Reading the interface between a minibinder and a PTS EIIA protein

The target is a PTS EIIA type-1 domain-containing protein from Lactobacillaceae, possibly just one domain of it. The binder is a 70-residue miniprotein. All structures here are computed models of the two together, and all binding outcomes are predictions, not measurements.

Target sequence: MMKLFQRKRTVTLAAPVNGMYVDLRKASETAITAGFAVEPMEGEIHAPIAGQITAVTAQTVTIAADFGCDYLVQIGDLTANLDDQVVNWQVAVGDAVSADVILANVSIDAIHAANQSALVTCGLIGKQAADFEISQTGLISQGNQLATLKIKA

Starting binder: QKVKKYSPSNVLRLLRLVRKLPKKERRQNLEVAKEQGIAPELAEAESDEELERLFEIKVERYEKLVKAQQ

Backbone model:
Amino acid sequence: MMKLFQRKRTVTLAAPVNGMYVDLRKASETAITAGFAVEPMEGEIHAPIAGQITAVTAQTVTIAADFGCDYLVQIGDLTANLDDQVVNWQVAVGDAVSADVILANVSIDAIHAANQSALVTCGLIGKQAADFEISQTGLISQGNQLATLKIKA
Amino acid sequence: QKVKKYSPSNVLRLLRLVRKLPKKERRQNLEVAKEQGIAPELAEAESDEELERLFEIKVERYEKLVKAQQ
Repeated sequence: MMKLFQRKRTVTLAAPVNGMYVDLRKASETAITAGFAVEPMEGEIHAPIAGQITAVTAQTVTIAADFGCDYLVQIGDLTANLDDQVVNWQVAVGDAVSADVILANVSIDAIHAANQSALVTCGLIGKQAADFEISQTGLISQGNQLATLKIKA
Repeated sequence: QKVKKYSPSNVLRLLRLVRKLPKKERRQNLEVAKEQGIAPELAEAESDEELERLFEIKVERYEKLVKAQQ
């Protein structure tokens, strides 16, 4: 049985919010190399993966997780310059988070009133995945295991 | 899953997106929307004609709610 070998560097990402799946290639400009976006139905954004928060900017957080891999959660388009009245992070650098904990409260209506993107984009940064699969498209529910990545050795 | 209250503008955007999907995908998305407590009567439509009528009614209702909040 090849069970140990097959699971050695496999990572799953959960949907961070209820909303419509958007293919990463159609999402906002991003540093994410493998991942997805969600057009959110609500502003309560949850962690797609467990790890430690290593960076927080106005519109992003970075989660350091297994295999020395970093994951980004990006709110909207970085050129929109959304501020802390619109994107309210509930985490700080140094925090340990489990999957599905709340990362941010986002004022979706304010973003849309300004004709800006509210897409929540999640995924791997800093390296390429060896393989990447999406398990569901269309309207998705927060917490569903949405993406599976394989990480190069 | 708990039913959540969504802002009228978010529901309106979702209804417009789902309405434009191919019929098979549209039905599948309406079942997920029902589970999320969003316009559950759309998933219960017995025909495409009934579904389109219900979409029109719901979109108009939410358009009015969005305007009322401005």

The target's site includes Met20, Tyr21, Glu39 and Pro40 in strands, and Ile108, Asp109 and His112 in helical structure. Loops supply Asn18, Met41, Glu42 and the stretch from Gly138 to Ser141. The binder meets it with its opening loop and first two helices. Each mutant is compared with the parent sequence, the best design up to that point.

What happens with S9N and R13K in the binder's first helix and V32F in its second? This mutant is predicted to bind far more weakly, and has no reliable modeled pose. Ser9 and Arg13 only grazed the target, while Val32 rested on its Leu139. A phenyl ring may crowd that spot, but the three effects cannot be separated.

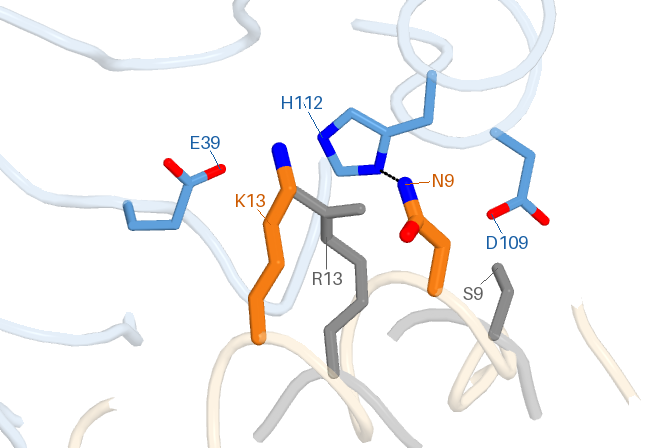
R13K and S9N near the target's Glu39, Asp109 and His112, with old side chains gray, new ones orange and target residues blue. Each close-up shows one of several predicted models, with close polar atoms joined by dashes; the discussion ignores those that don't recur across predictions.

How about K4E and S7V in the opening loop, together with R13I? Affinity is expected to fall sharply, and the binder cannot be placed with confidence. Lys4 formed a salt bridge with the target's Glu42, and Ser7 hydrogen-bonded to its Asp109. Reversing a charge and removing a hydroxyl could each hurt beside these acids.

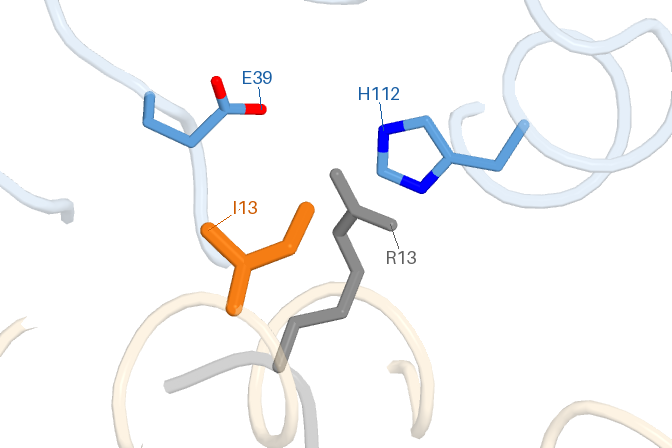
R13I beside the target's Glu39 and His112.

Does I38V, in a binder loop, make a difference? Predicted affinity is about the same, so the parent sequence stays. Ile38 only brushed the target's Met41, and the shorter valine has no steady contact, suggesting that the missing carbon contributed little.

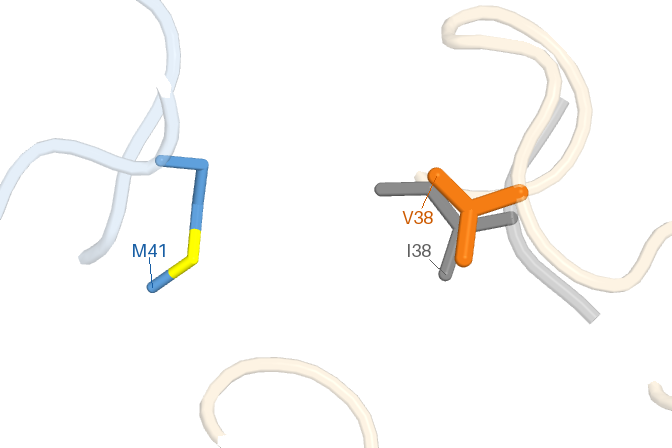
I38V next to the target's Met41.

What does N10R do in the first helix? It is expected to enhance affinity greatly, and this mutant becomes the parent sequence. Asn10 simply lay against the target's Met41. Arginine keeps that contact, hydrogen-bonds to the Met41 backbone, reaches Ile108 and forms a salt bridge with Asp109. Its long stem and charged tip seem to suit a greasy patch with an acidic edge. The binder's Ser9 also gains a hydrogen bond to the target's His112, though Tyr6 and Gln36 give up some contacts.

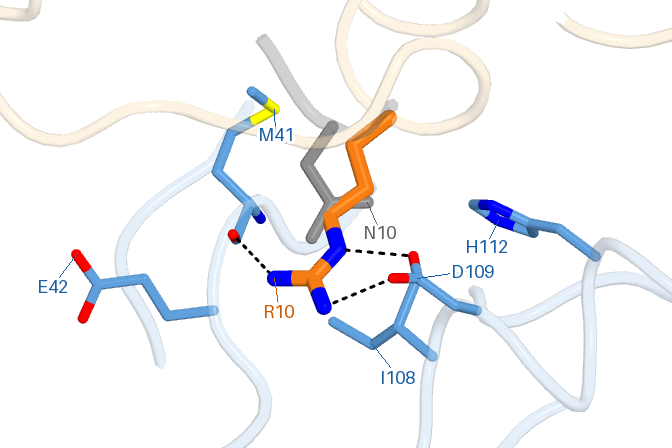
N10R among the target's Met41, Glu42, Ile108, Asp109 and His112.

And R10N combined with L30V in the second helix? The pair is predicted to bind much more weakly, with no dependable pose. Asparagine presumably surrenders what arginine gained. Leu30 had no steady target contact, but may matter within the binder.

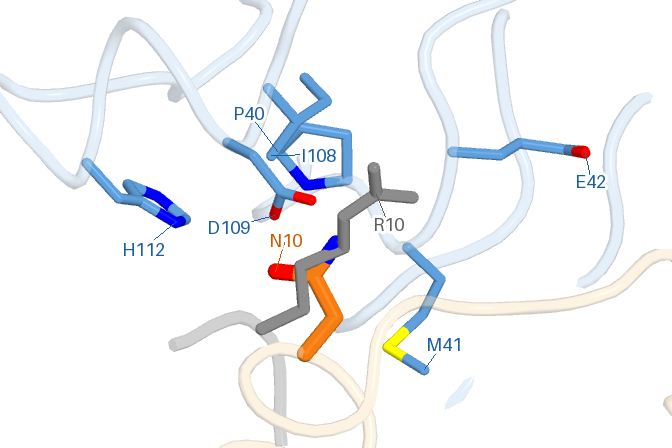
R10N with the target's Pro40, Met41, Glu42, Ile108, Asp109 and His112.

What about R10E alone? A large reduction in affinity is expected, and the model finds no convincing arrangement. Glutamate puts a negative charge where arginine paired with the target's Asp109, so repulsion is a likely cause.

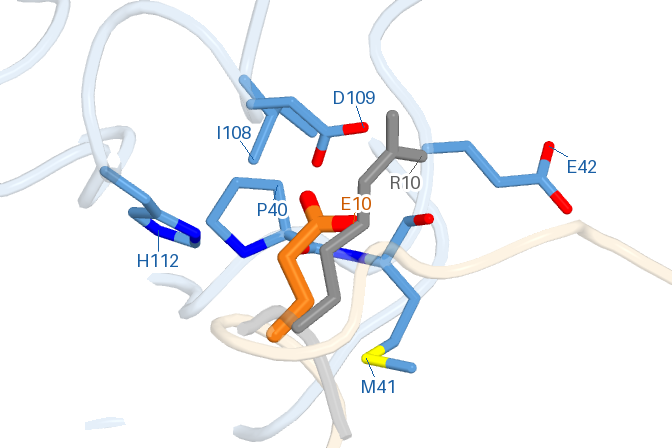
R10E laid onto the parent's pose, near the target's Met41, Glu42, Ile108 and Asp109.

One residue along, what comes of V11A? The mutant is predicted to bind far more weakly, again without a trustworthy pose. Val11 made only glancing contact with the target's Met41, which does not explain so large an effect. It may help brace the binder's helix.

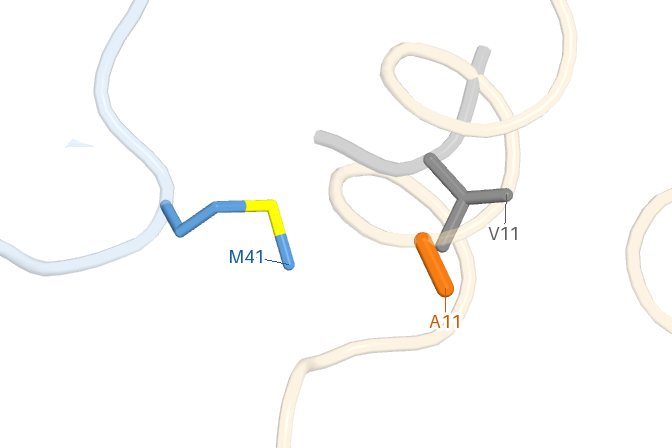
V11A beside the target's Met41.

Farther down that helix, how does L17V fare? It is expected to reduce affinity. Leu17 lay against the target's Met20, Val22 and Glu39, whereas valine just skims Met20. The binder's Ser9 also loses the target's His112, although Gln36 regains contacts. Valine is probably too short to cover this surface.

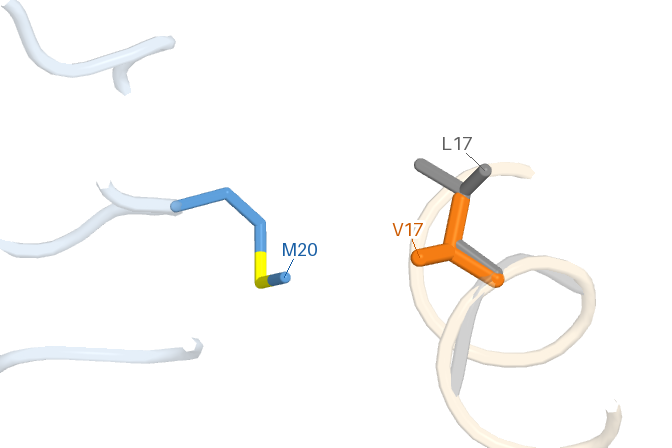
L17V near the target's Met20, with the old binder laid onto the new pose.

What if Y6L in the opening loop joins N29A and V32E in the second helix? Predicted binding is much weaker, and no pose is credible. Tyr6 touched the target's Met41 and hydrogen-bonded to Glu42, Asn29 bonded to its Leu139 backbone, and Val32 leaned on that leucine. The mutations remove two hydrogen-bonding side chains and put a charge by a hydrophobic residue, any of which could be costly.

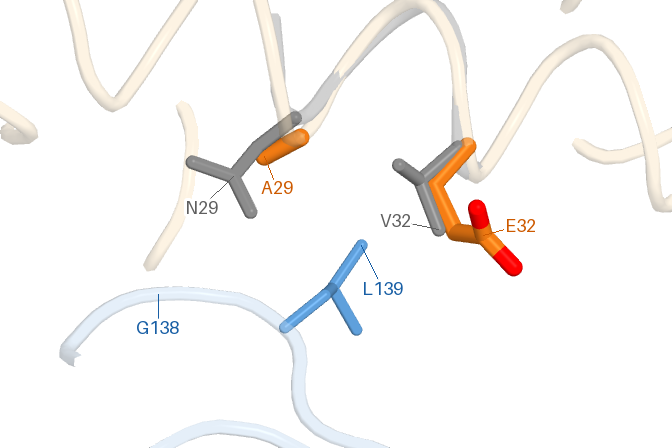
V32E and N29A laid onto the parent's pose, by the target's Gly138 and Leu139.

How does S9A behave with Q70M at the binder's C-terminus? Together they are expected to reduce affinity greatly, leaving the pose uncertain. Alanine lacks the hydroxyl with which Ser9 can bond to the target's His112. Gln70 had only marginal contacts, so the serine is the likelier explanation, though this is unproven.

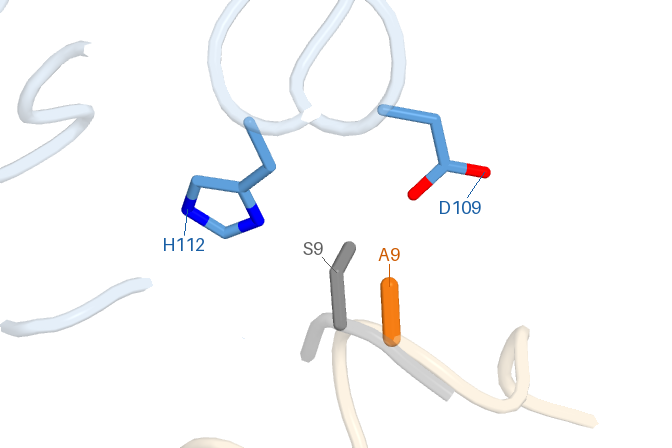
S9A near the target's Asp109 and His112.

What follows from R10S with I38V? This mutant is predicted to bind far more weakly. Ser10 touches the target's Met41 and bonds to the Pro40 backbone, but loses arginine's contacts with Ile108 and Asp109. Val38 now rests on Met41. Since I38V alone was neutral in an earlier background, the serine is probably responsible.

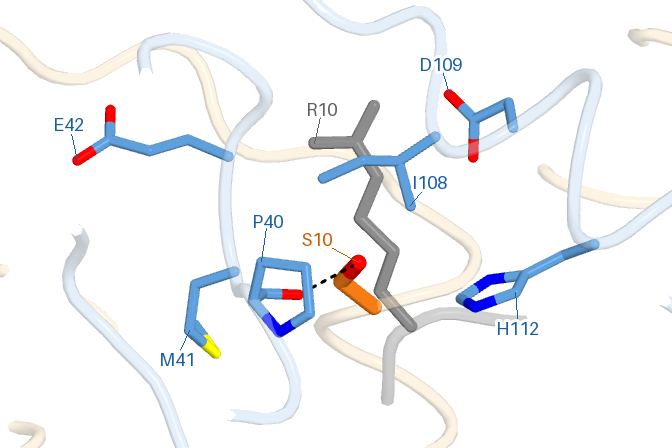
R10S with the target's Pro40, Met41, Glu42, Ile108, Asp109 and His112.

What does R13K do by itself? Expected affinity is essentially unchanged, and the parent sequence is kept. Arg13 lay against the target's Glu39 and His112, hydrogen-bonding to the latter, while lysine holds no steady contact. The pose shifts, and the binder's Tyr6 and Gln36 pick up the target's Asn18, perhaps offsetting the losses.

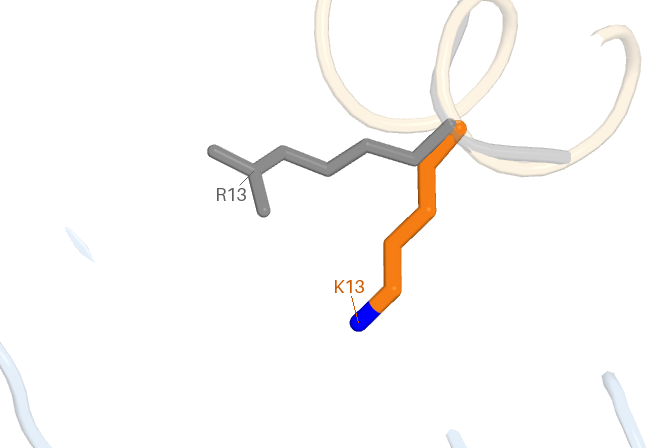
R13K, with the old binder laid onto the new pose and no target residue close enough to draw.

And R13M with L17E, one helical turn apart? A steep drop in affinity is predicted. The pose moves, Met13 barely reaches the target's Glu39, and Glu17 makes none of leucine's contacts. Removing a positive charge and adding a negative one plausibly suits neither the acidic Glu39 nor the nonpolar Met20.

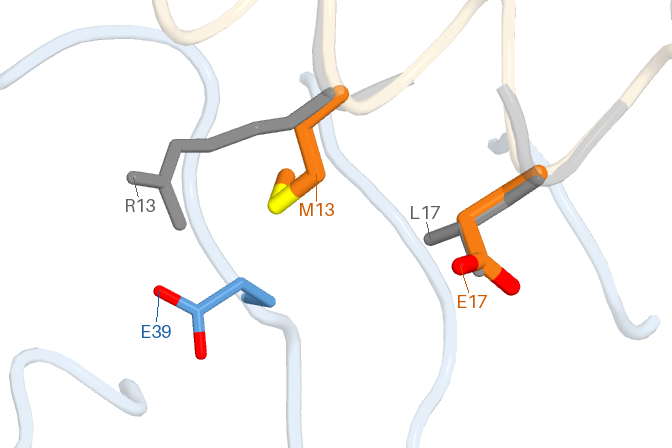
R13M and L17E near the target's Glu39, with the old binder laid onto the new pose.

What results from V11I and R13Q, plus L21F in the loop after the helix? The mutant is predicted to bind much more weakly and lacks a reliable pose. Leu21 rested on the target's Met20, Val11 grazed Met41, and Arg13 met Glu39 and His112. Added bulk or lost charge could be the cause.

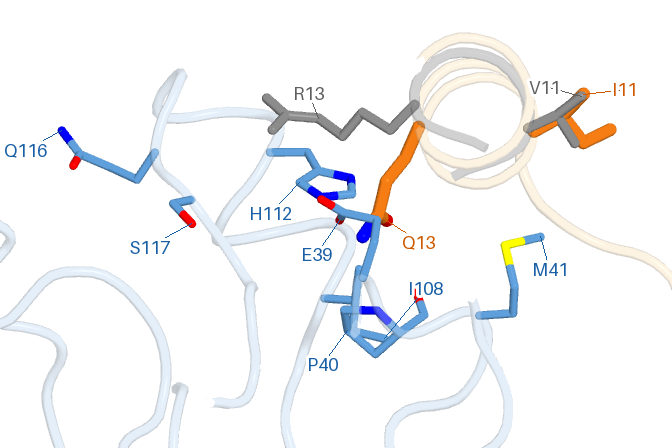
R13Q and V11I laid onto the parent's pose, near the target's Glu39, Met41, Ile108 and His112.

Where does R10A lead, alongside D48E and K58H in the fourth helix? The combination is expected to enhance affinity, and becomes the parent sequence. Ala10 keeps only the contact with the target's Met41, and positions 48 and 58 have no steady target contact before or after. The pose shifts: the binder's Ser7 forms a backbone-to-backbone hydrogen bond with Met41 and touches Ile108, while Ser9 bonds to Asp109. Lys4 loses its salt bridge to the target's Glu42.

A small residue may let the opening loop settle closer. Yet Ser7 made the same new contacts in the R10S mutant, so these cannot be the whole explanation. Alanine's nonpolar methyl, its preference for helices or the two distant mutations may contribute.

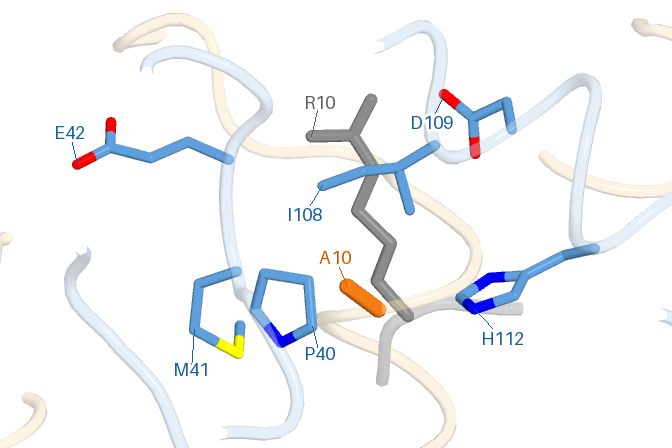
R10A among the target's Pro40, Met41, Glu42, Ile108, Asp109 and His112.

What about K5N in the opening loop with L17R? This mutant is predicted to bind more tightly, and both mutations are carried forward. Asn5 only brushes the target's Glu42, as lysine did, and Arg17 lies on Met20, as leucine did. The binder's Lys4 recovers its salt bridge with Glu42, and Leu14 gains contact with Met20. Arginine's long stem may supply the reach valine lacked without glutamate's negative charge, but neither mutation is tested alone.

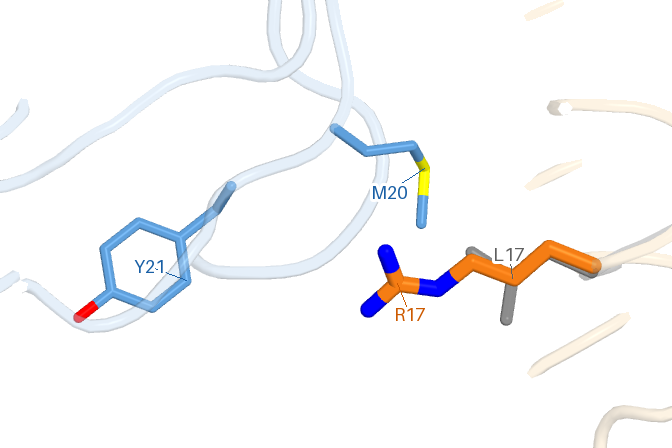
L17R beside the target's Met20 and Tyr21.

That mutant is the best design overall, differing from the start by K5N, N10A, L17R, D48E and K58H. Its modeled interface is confident, and it is predicted to bind far more tightly than the starting binder.

Final binder: QKVKNYSPSAVLRLLRRVRKLPKKERRQNLEVAKEQGIAPELAEAESEEELERLFEIHVERYEKLVKAQQ

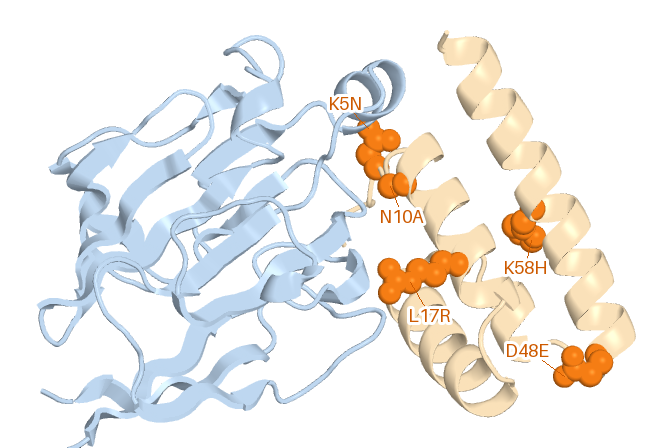
The final complex, with the target pale blue, the binder pale orange and side chains that differ from the start as orange spheres.

So what does this target want? The predictions favor nonpolar cover for its Met41, Met20 and Leu139, supplied by the binder's Tyr6, Val11, Leu14, Val32 and Ile38. Position 17 appears to need a long side chain that reaches Met20, such as leucine or arginine. At position 10 they favor either arginine reaching the target's Asp109 or, in a shifted pose and with accompanying mutations, alanine against Met41.

Around that center, the favored designs keep polar partners: Lys4 for the target's Glu42, Ser7 and Ser9 for its Asp109 and His112, Asn29 and Gln36 for the backbone of its Leu139 and Ile140, and arginine or lysine at position 13. Several of these are tested only in combination or not at all. The predictions argue most directly against glutamate at 10, alanine at 11 and valine at 17, and more tentatively against serine at 10, acids at 4, 17 or 32, and removing the hydroxyls at 7 and 9.